The target is a metal-sensing transcriptional repressor from Acidobacteriota, and the binder is an 88-residue minibinder.

Target sequence: MESSSSSSPDARARMLARLRRIEGQVRGLQRMIEEERPCAEVLTQVASAQEALRAVGREVLRQHLRRCAERSAQGADARAYDELVDLMYRHIR
Starting binder sequence: SSEKNEKRLALLKAHLKEAQKKLDPIQAEKDALRAELAKLNASGDDSQETQDKIIATLLKIFAVNAKQDAFLLKVPIGFPDILKKTSQ

Folding the sequences together gives this model.
């Protein structure tokens, strides 16, 4: 039987995979700075990395809210609360 | 307990629905700016005028992101109060 924490290991793995991808993006930015690439190109890549980090931040917030809901709902309705939080965050791109 | 949880879910759903109504226009603004950025990048025009437009569009996207993030921080803050009231 999976409780609200059943998503934590999968969510952690997804967040770590995203962070590894962002790490590559940051290394690319270092090379672009070293190469003195135009401002527009550098800022475009900064924007891409920022958006990826914002997605991680939203997932961290989602996991926090799930834990808060679980404590208050005493576990029985945790999946229903998770579904409501998931609905909210699906519309943020 | 089941009836209390149903009331809590209804309050949370109403809270999220109101938040979504306010978030939708912010997301639409962001989508429009992203479409403009994609058009500028696809043009192949390396002129200073096009580069300046790209930078201006990115700065607008940064501002919309800040507006979006500020709003998203307000939504989770309400959850504990709603849940606390119904858990007692």
């Amino acid at each position: 039987m999976e409780s609200s924490s059943s998503s934590s290991p999968d969510a952690r793995a997804r967040m770590l995979a995203r962070l590894r991808r962002i790490e590559g993006q940051v290394r690319g930015l270092q090379r672009m700075i070293e190469e003195e690439r135009p401002c527009a190109e550098v800022l475009t890549q900064v924007a891409s990395a920022q958006e990826a980090l914002r997605a991680v931040g939203r997932e961290v917030l989602r996991q926090h809210l799930r834990r808060c809901a679980e404590r208050s709902a005493q576990g029985a309705d945790a999946r229903a609360y998770d579904e409501l939080v998931d609905l909210m965050y699906r519309h943020i791109r | 307990s089941s009836e209390k949880n149903e009331k809590r879910l209804a309050l949370l759903k109403a809270h999220l629905k109101e938040a979504q109504k306010k978030l939708d226009p912010i997301q639409a603004e962001k989508d429009a700016l992203r479409a403009e950025l994609a058009k500028l990048n696809a043009s192949g025009d390396d002129s200073q005028e096009t580069q300046d437009k790209i930078i201006a569009t990115l700065l607008k996207i940064f501002a919309v992101n800040a507006k979006q993030d500020a709003f998203l921080l307000k939504v989770p803050i309400g959850f504990p109060d709603i849940l606390k009231k119904t858990s007692q």

Every structure described here is a computed model, and every statement about binding is a prediction derived from such models, not a measurement.

The first design carries R8->E, near the start of the binder's first helix. The predicted change in binding is a large decrease, so the starting design remains the best design so far. In the starting design, the side chain of R8 hydrogen-bonds to the backbone of the target's S72 and to Y81, and it also rests against S72 and A73. The E8 variant yields no pose reliable enough to read, so its new contacts are unknown. The mutation reverses the charge at this position, which may cost the binder its arginine contacts, but the model cannot show what replaces them.

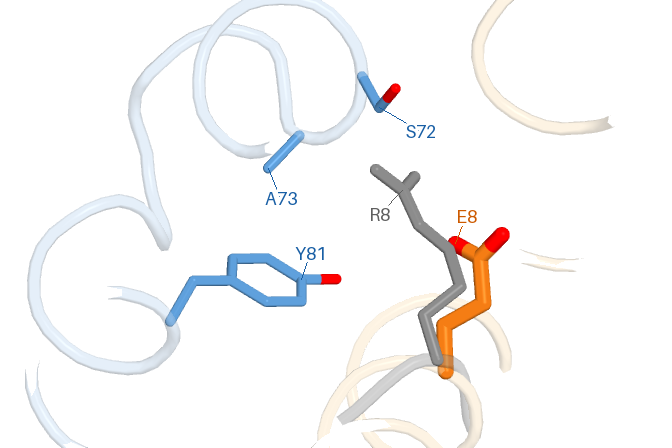
Close-up of R8->E, with the variant laid onto the earlier design's pose, showing the old side chain in gray, the new one in orange and the target's S72, A73 and Y81 in blue. Dashes in these pictures mark polar contacts in a single prediction; the description keeps to bonds found in a majority of the models.

The next design carries N65->Q, in the binder's second helix. This mutation is predicted to weaken binding, and the starting design stays in place. N65 hydrogen-bonds to the target's R54 and packs against it. Q65 keeps both interactions and adds a hydrogen bond to the target's E51, so the local picture looks richer, not poorer. The visible loss is elsewhere: the binder's Q27 no longer touches R93 of the target or hydrogen-bonds to its backbone. The longer glutamine may fit less comfortably here than asparagine, although the contacts at position 65 do not themselves explain the result.

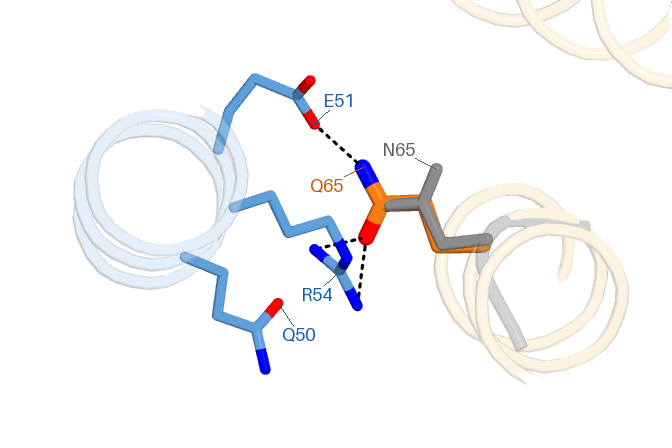
Close-up of N65->Q with the target's Q50, E51 and R54.

The design Q20->S + R34->F changes two positions in the first helix. In this model, the pair appears to leave the binder worse at binding the target, and the starting design is kept. Q20 makes only marginal contact with the target's H91, and S20 makes no lasting contact. R34 has more to lose: it forms a salt bridge with the target's E51 and hydrogen-bonds to the backbone of R93. F34 still lies against E51 but can offer it no opposite charge, a plausible reason for the decline. The binder also shifts in its pose, and R8 and L9 lose some of their contacts with S72 and Y81. The two mutations are not separated, so the share of each is unknown.

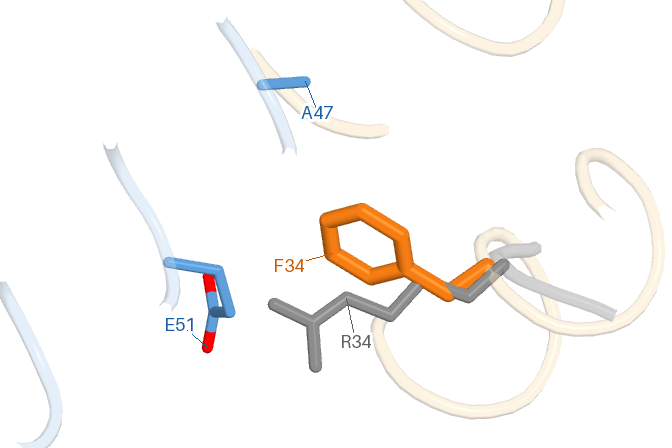
Close-up of R34->F, with the old binder laid onto the new pose, showing the target's A47 and E51.

The design N41->Q + P80->L changes one residue toward the end of the first helix and one in the second. The predicted effect on binding is positive, and this becomes the best design so far. N41 hardly meets the target's T44, whereas Q41 hydrogen-bonds to it. P80 has no lasting contact with the target, whereas L80 packs against L65 and C68. The binder's N5 also gains a hydrogen bond to Y81. The new leucine probably suits its partly greasy surroundings, but the mutations arrive together and the gain cannot be assigned to either one.

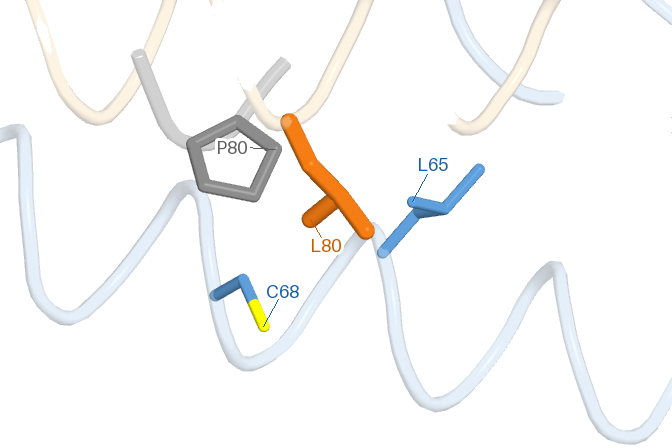
Close-up of P80->L with the target's L65 and C68.

Built on that design, L12->W + V75->I alters one residue in each helix. Predicted binding stays level, and the best design so far does not change. L12 packs against the target's Y81 and L84, but W12 settles into no lasting contact. I75 keeps the contact that V75 makes with M88. Nearby, N5 and R8 lose their hydrogen bonds to Y81, and L9 loses its contact with A80. So many losses would suggest a weaker binder, yet the prediction does not move, and the contacts do not explain why.

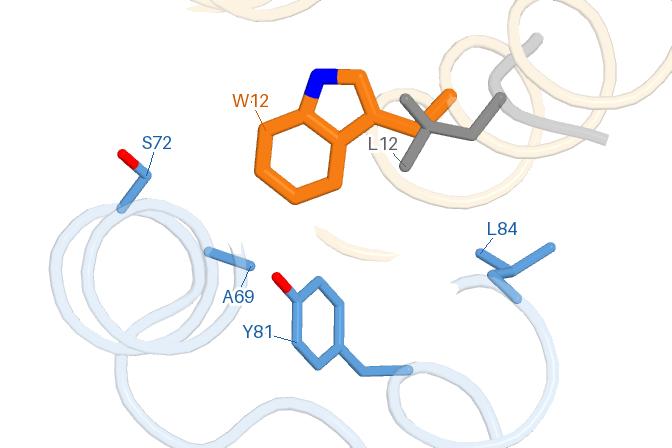
Close-up of L12->W with the target's A69, S72, Y81 and L84.

The design L58->P + F62->L changes two residues one helical turn apart in the second helix. The predicted change in binding is a decrease, and the mutations are not carried forward. L58 packs against the target's L43 and T44, while P58 retains only L43. L62 still touches A47 and Q50, as F62 does. The neighboring I55 loses its contacts with C39 and L43. Proline fits poorly within a helix, so a local disturbance around position 58 is a reasonable inference, though the smaller side chain at position 62 may also contribute.

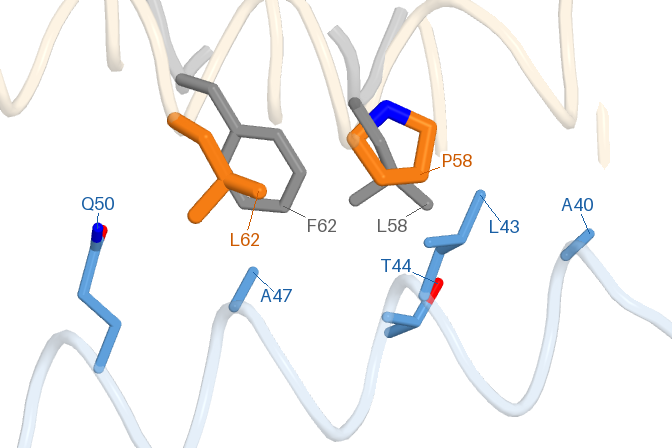
Close-up of L58->P and F62->L with the target's A40, L43, T44, A47 and Q50.

The next design carries D69->Y alone, again in the second helix. This mutation is predicted to weaken binding, leaving the best design so far as it was. D69 forms a salt bridge with the target's R54, and Y69 finds no lasting contact. The hydrogen bonds from the binder's N65 and Q68 to the same arginine disappear as well. Tyrosine carries no negative charge to pair with R54, which likely accounts for at least part of the decline.

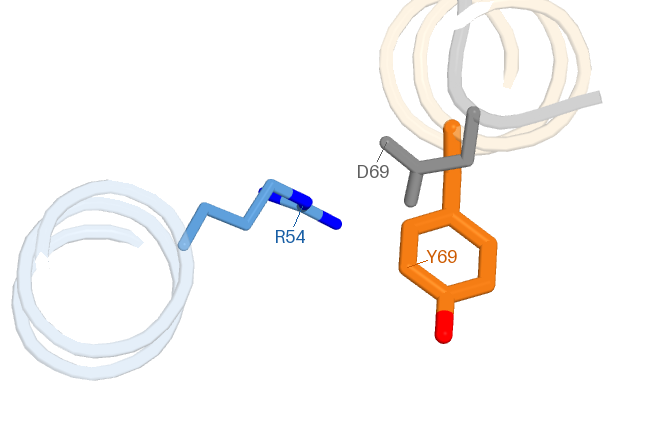
Close-up of D69->Y with the target's R54.

L72->F, also in the second helix, is tested alone. In this model, it appears to leave the binder no better or worse at binding the target, and L72 is retained. L72 packs against the target's Y89 and I92. F72 keeps I92, gives up Y89 and reaches R58 and L61. Meanwhile, the binder's D31 loses its salt bridge with R93, and R34 loses its hydrogen bond to the backbone of R93. The larger aromatic surface may be offset by these losses, which would fit a level result.

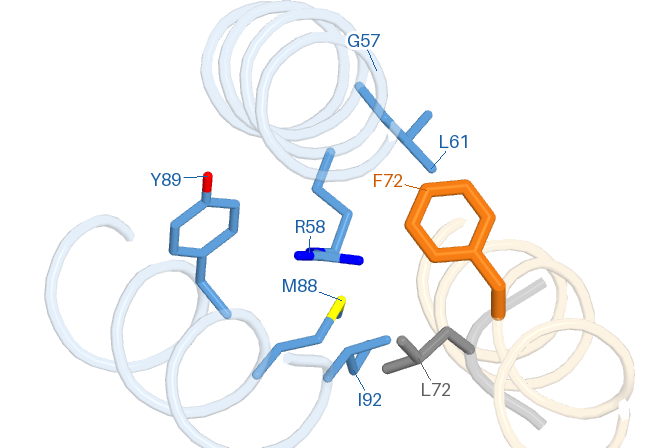
Close-up of L72->F with the target's G57, R58, L61, M88, Y89 and I92.

The design N65->V + F79->W returns to position 65 and adds a mutation further along the second helix. The predicted effect on binding is negative, and neither mutation is kept. N65 hydrogen-bonds to the target's E51 and R54 in this background. V65 still packs against R54 but can form no side-chain hydrogen bond. W79 keeps the contacts of F79 with V85 and M88 and adds L84. The loss of polarity at position 65 is one likely cause, but the bulkier tryptophan cannot be excluded.

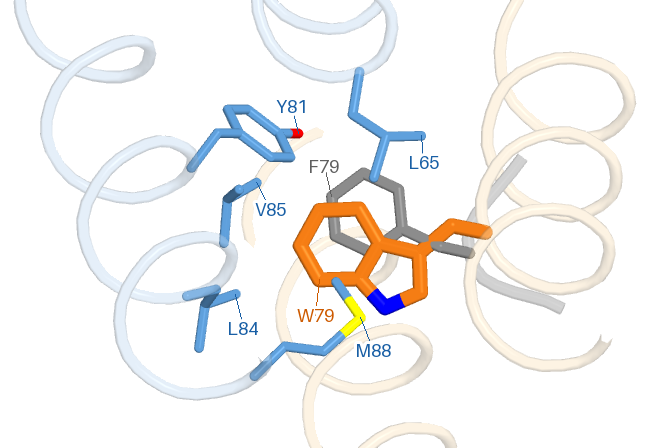
Close-up of F79->W with the target's L65, Y81, L84, V85 and M88.

R8->E is now tried again, this time on the improved background with Q41 and L80. Predicted binding stays level, and R8 is retained. Here the variant has a readable pose: E8 hydrogen-bonds to the target's S72 and Y81 and packs against Y81, much as R8 does, although the binder's N5 loses its hydrogen bond to Y81. Both side chains are polar enough to serve these partners, which may explain the level result. The same mutation gives a large predicted loss in the starting design, so its effect depends on the background, and the contacts do not show why.

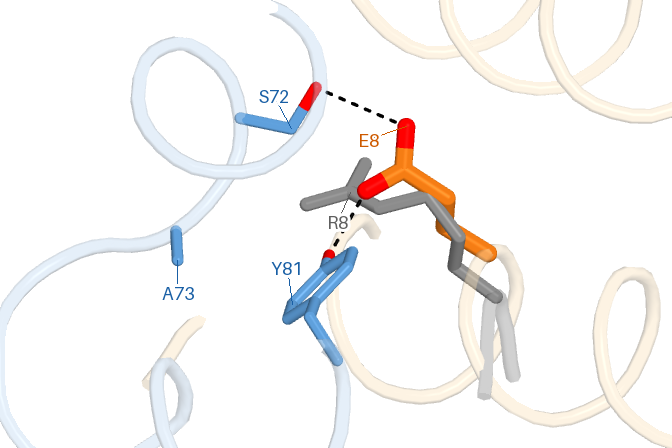
Close-up of R8->E with the target's S72, A73 and Y81.

The design F71->E + L72->F changes two adjacent residues in the second helix. The predicted change in binding is an increase, and this becomes the best design so far. Neither F71 nor E71 has a lasting contact with the target. F72 packs against R58, Y89 and I92, adding R58 to the contacts of L72, and the binder's F79 gains a contact with A69. On this same background, L72->F alone leaves predicted binding level, so the gain appears only when F71->E is present. A charged residue may be better suited than phenylalanine to a position that does not touch the target, but F71->E is not tested by itself.

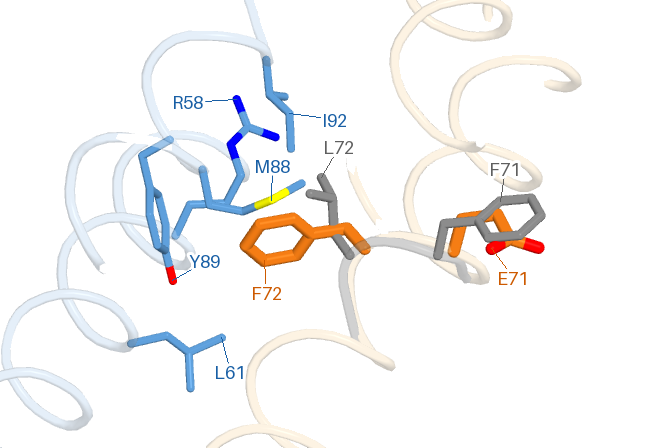
Close-up of F71->E and L72->F with the target's R58, L61, M88, Y89 and I92.

The design L9->K + F72->R places a positive charge in each helix. Together these mutations are predicted to weaken binding, and the best design so far stands. L9 packs against the target's A80 and Y81, whereas K9 packs against L84 instead. F72 loses Y89 and I92 when it becomes R72, which keeps R58 and hydrogen-bonds to the backbone of R93. R72 also sits close to R54 and R58, two residues of the same charge. That repulsion is a likely contributor, although the change at position 9 is not isolated.

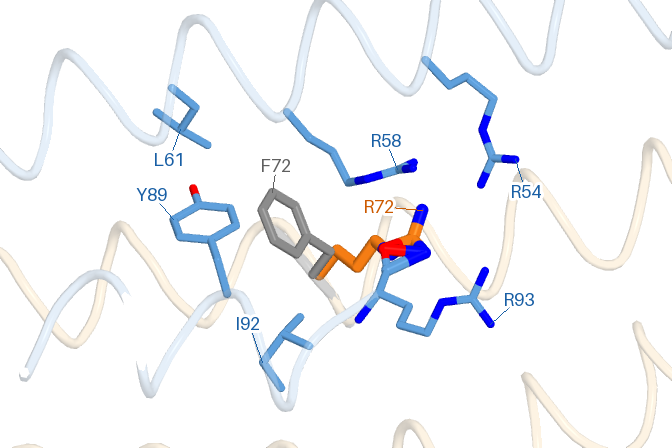
Close-up of F72->R with the target's R54, R58, L61, Y89, I92 and R93.

The next design carries P76->V, in the second helix. In this model, the mutation appears to leave the binder better at binding the target, and V76 is carried forward in the best design so far. V76 packs against the target's L61 and L65, exactly as P76 does. Other changes are mixed: L23 and D24 of the binder both gain contact with H91, the latter through a hydrogen bond, while F72 loses R58 and F79 loses A69. Direct contacts at position 76 therefore do not explain the gain. Valine is more compatible with a helix than proline, which may help.

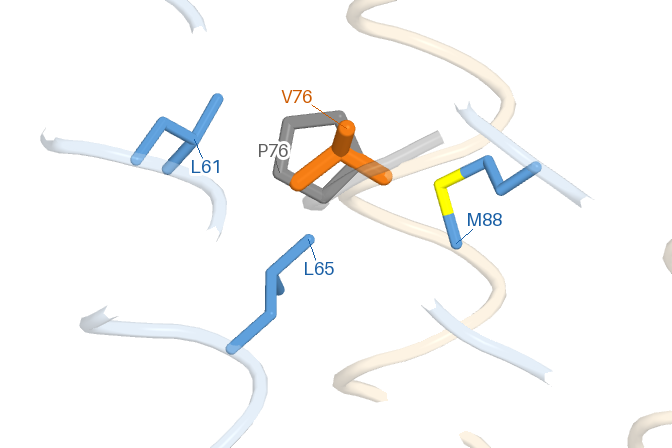
Close-up of P76->V with the target's L61, L65 and M88.

The design I55->R + L80->P changes two residues of the second helix that both pack against the target. The predicted effect on binding is strongly negative, and the mutations are dropped. I55 touches C39, A40 and L43, and L80 touches L65 and C68. No trustworthy pose emerges for the variant, so neither R55 nor P80 can be assigned contacts. A charged arginine is probably a poor replacement for isoleucine on such a nonpolar patch, but the return of proline at position 80 may matter too.

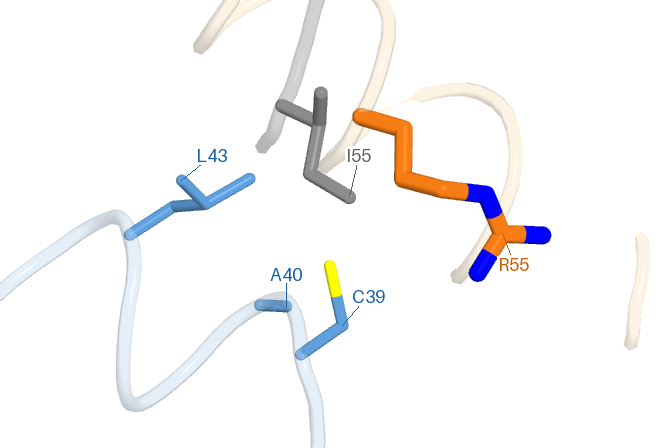
Close-up of I55->R with the target's C39, A40 and L43.

The design L23->I + K30->E changes two residues of the first helix. Predicted binding drops by a large margin, and the best design so far is unchanged. I23 trades the contact of L23 with H91 for one with I92. K30 forms a salt bridge with the target's E51 and hydrogen-bonds to the backbone of R93, even though R54 and R58 lie nearby with the same charge. E30 loses both interactions and faces E51 with a matching negative charge. This repulsion is the most apparent reason for the drop, but L23->I is not tested separately.

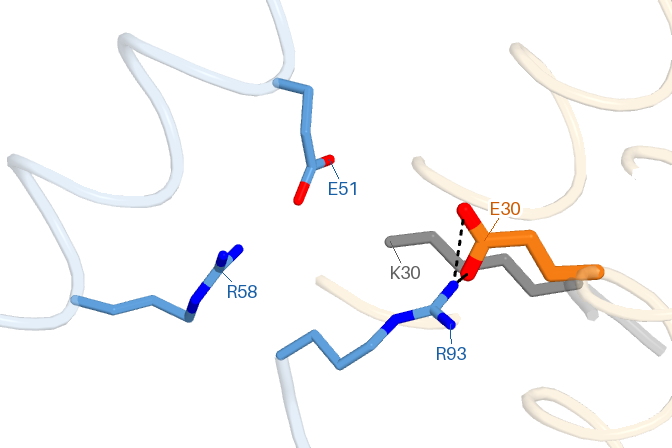
Close-up of K30->E with the target's E51, R58 and R93.

The design F72->M + L80->F exchanges two nonpolar side chains in the second helix for others. The predicted change in binding is a decrease, and both original residues stay. M72 touches the same target residues as F72, namely M88, Y89 and I92, and F80 touches L65 and C68 just as L80 does. Small losses appear elsewhere, including the contact of the binder's V76 with L61. The contacts explain little here. Losing the aromatic ring at position 72 or adding bulk at position 80 may be unfavorable, but the data cannot separate them.

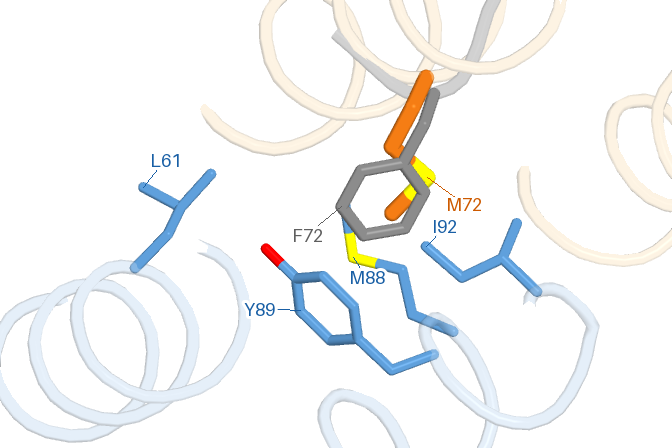
Close-up of F72->M with the target's L61, M88, Y89 and I92.

The design N5->H + R8->Q changes two polar residues near the start of the first helix. The pair is predicted to leave binding as it is, and N5 and R8 are retained. N5 hydrogen-bonds to the target's D77 and Y81. H5 keeps the hydrogen bond to Y81, loses D77 and packs against A73 and A76. Q8 hydrogen-bonds to S72 and Y81, as R8 does, though it no longer reaches the backbone of S72. The replacements are also polar and preserve much of the bonding, which may explain the level prediction.

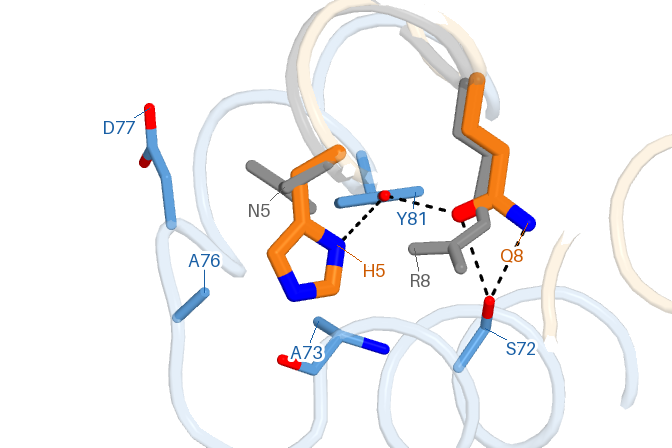
Close-up of N5->H and R8->Q with the target's S72, A73, A76, D77 and Y81.

The best design overall is the one completed by P76->V. It differs from the start by N41->Q, F71->E, L72->F, P76->V and P80->L, and it is predicted to bind far better than the starting design.

Final binder sequence: SSEKNEKRLALLKAHLKEAQKKLDPIQAEKDALRAELAKLQASGDDSQETQDKIIATLLKIFAVNAKQDAEFLKVVIGFLDILKKTSQ

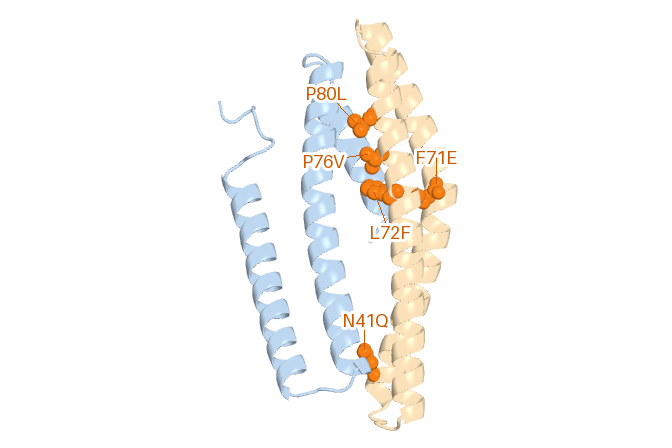
The whole final complex, with the target in pale blue, the binder in pale orange and the side chains that differ from the start as orange spheres.

Taken together, the predictions favor a binder that matches both the charged and the greasy parts of this target. Toward E51, positively charged side chains at positions 30 and 34 look valuable: each forms a salt bridge in the final model, and the designs that replace them fare worse, though always alongside a second mutation. Toward R54 and R58, the clearest case is a negative charge at position 69, because D69->Y is tested alone. Position 65 favors asparagine over both glutamine and valine, with the valine result shared with F79->W.

The nonpolar contacts run mainly along the second helix. Position 55 seems to need a greasy side chain against C39, A40 and L43, and position 58 one against L43 and T44. Position 72 favors phenylalanine when glutamate is at position 71; arginine and methionine both accompany predicted losses there, but never alone. Position 76 favors valine over proline, and leucine at position 80 belongs to the better designs, without being isolated.

Position 8 tolerates glutamate or glutamine in the improved backgrounds, but glutamate is costly in the starting one, so arginine remains the cautious choice. The predictions advise against placing negative charge opposite E51, adding positive charge beside R54 and R58, or putting charge on the C39, A40 and L43 patch. Proline within the second helix also looks unfavorable. Finally, contact counts alone are a poor guide: L12->W + V75->I loses several contacts without a predicted penalty, while N65->Q gains one locally and is still predicted to bind less well.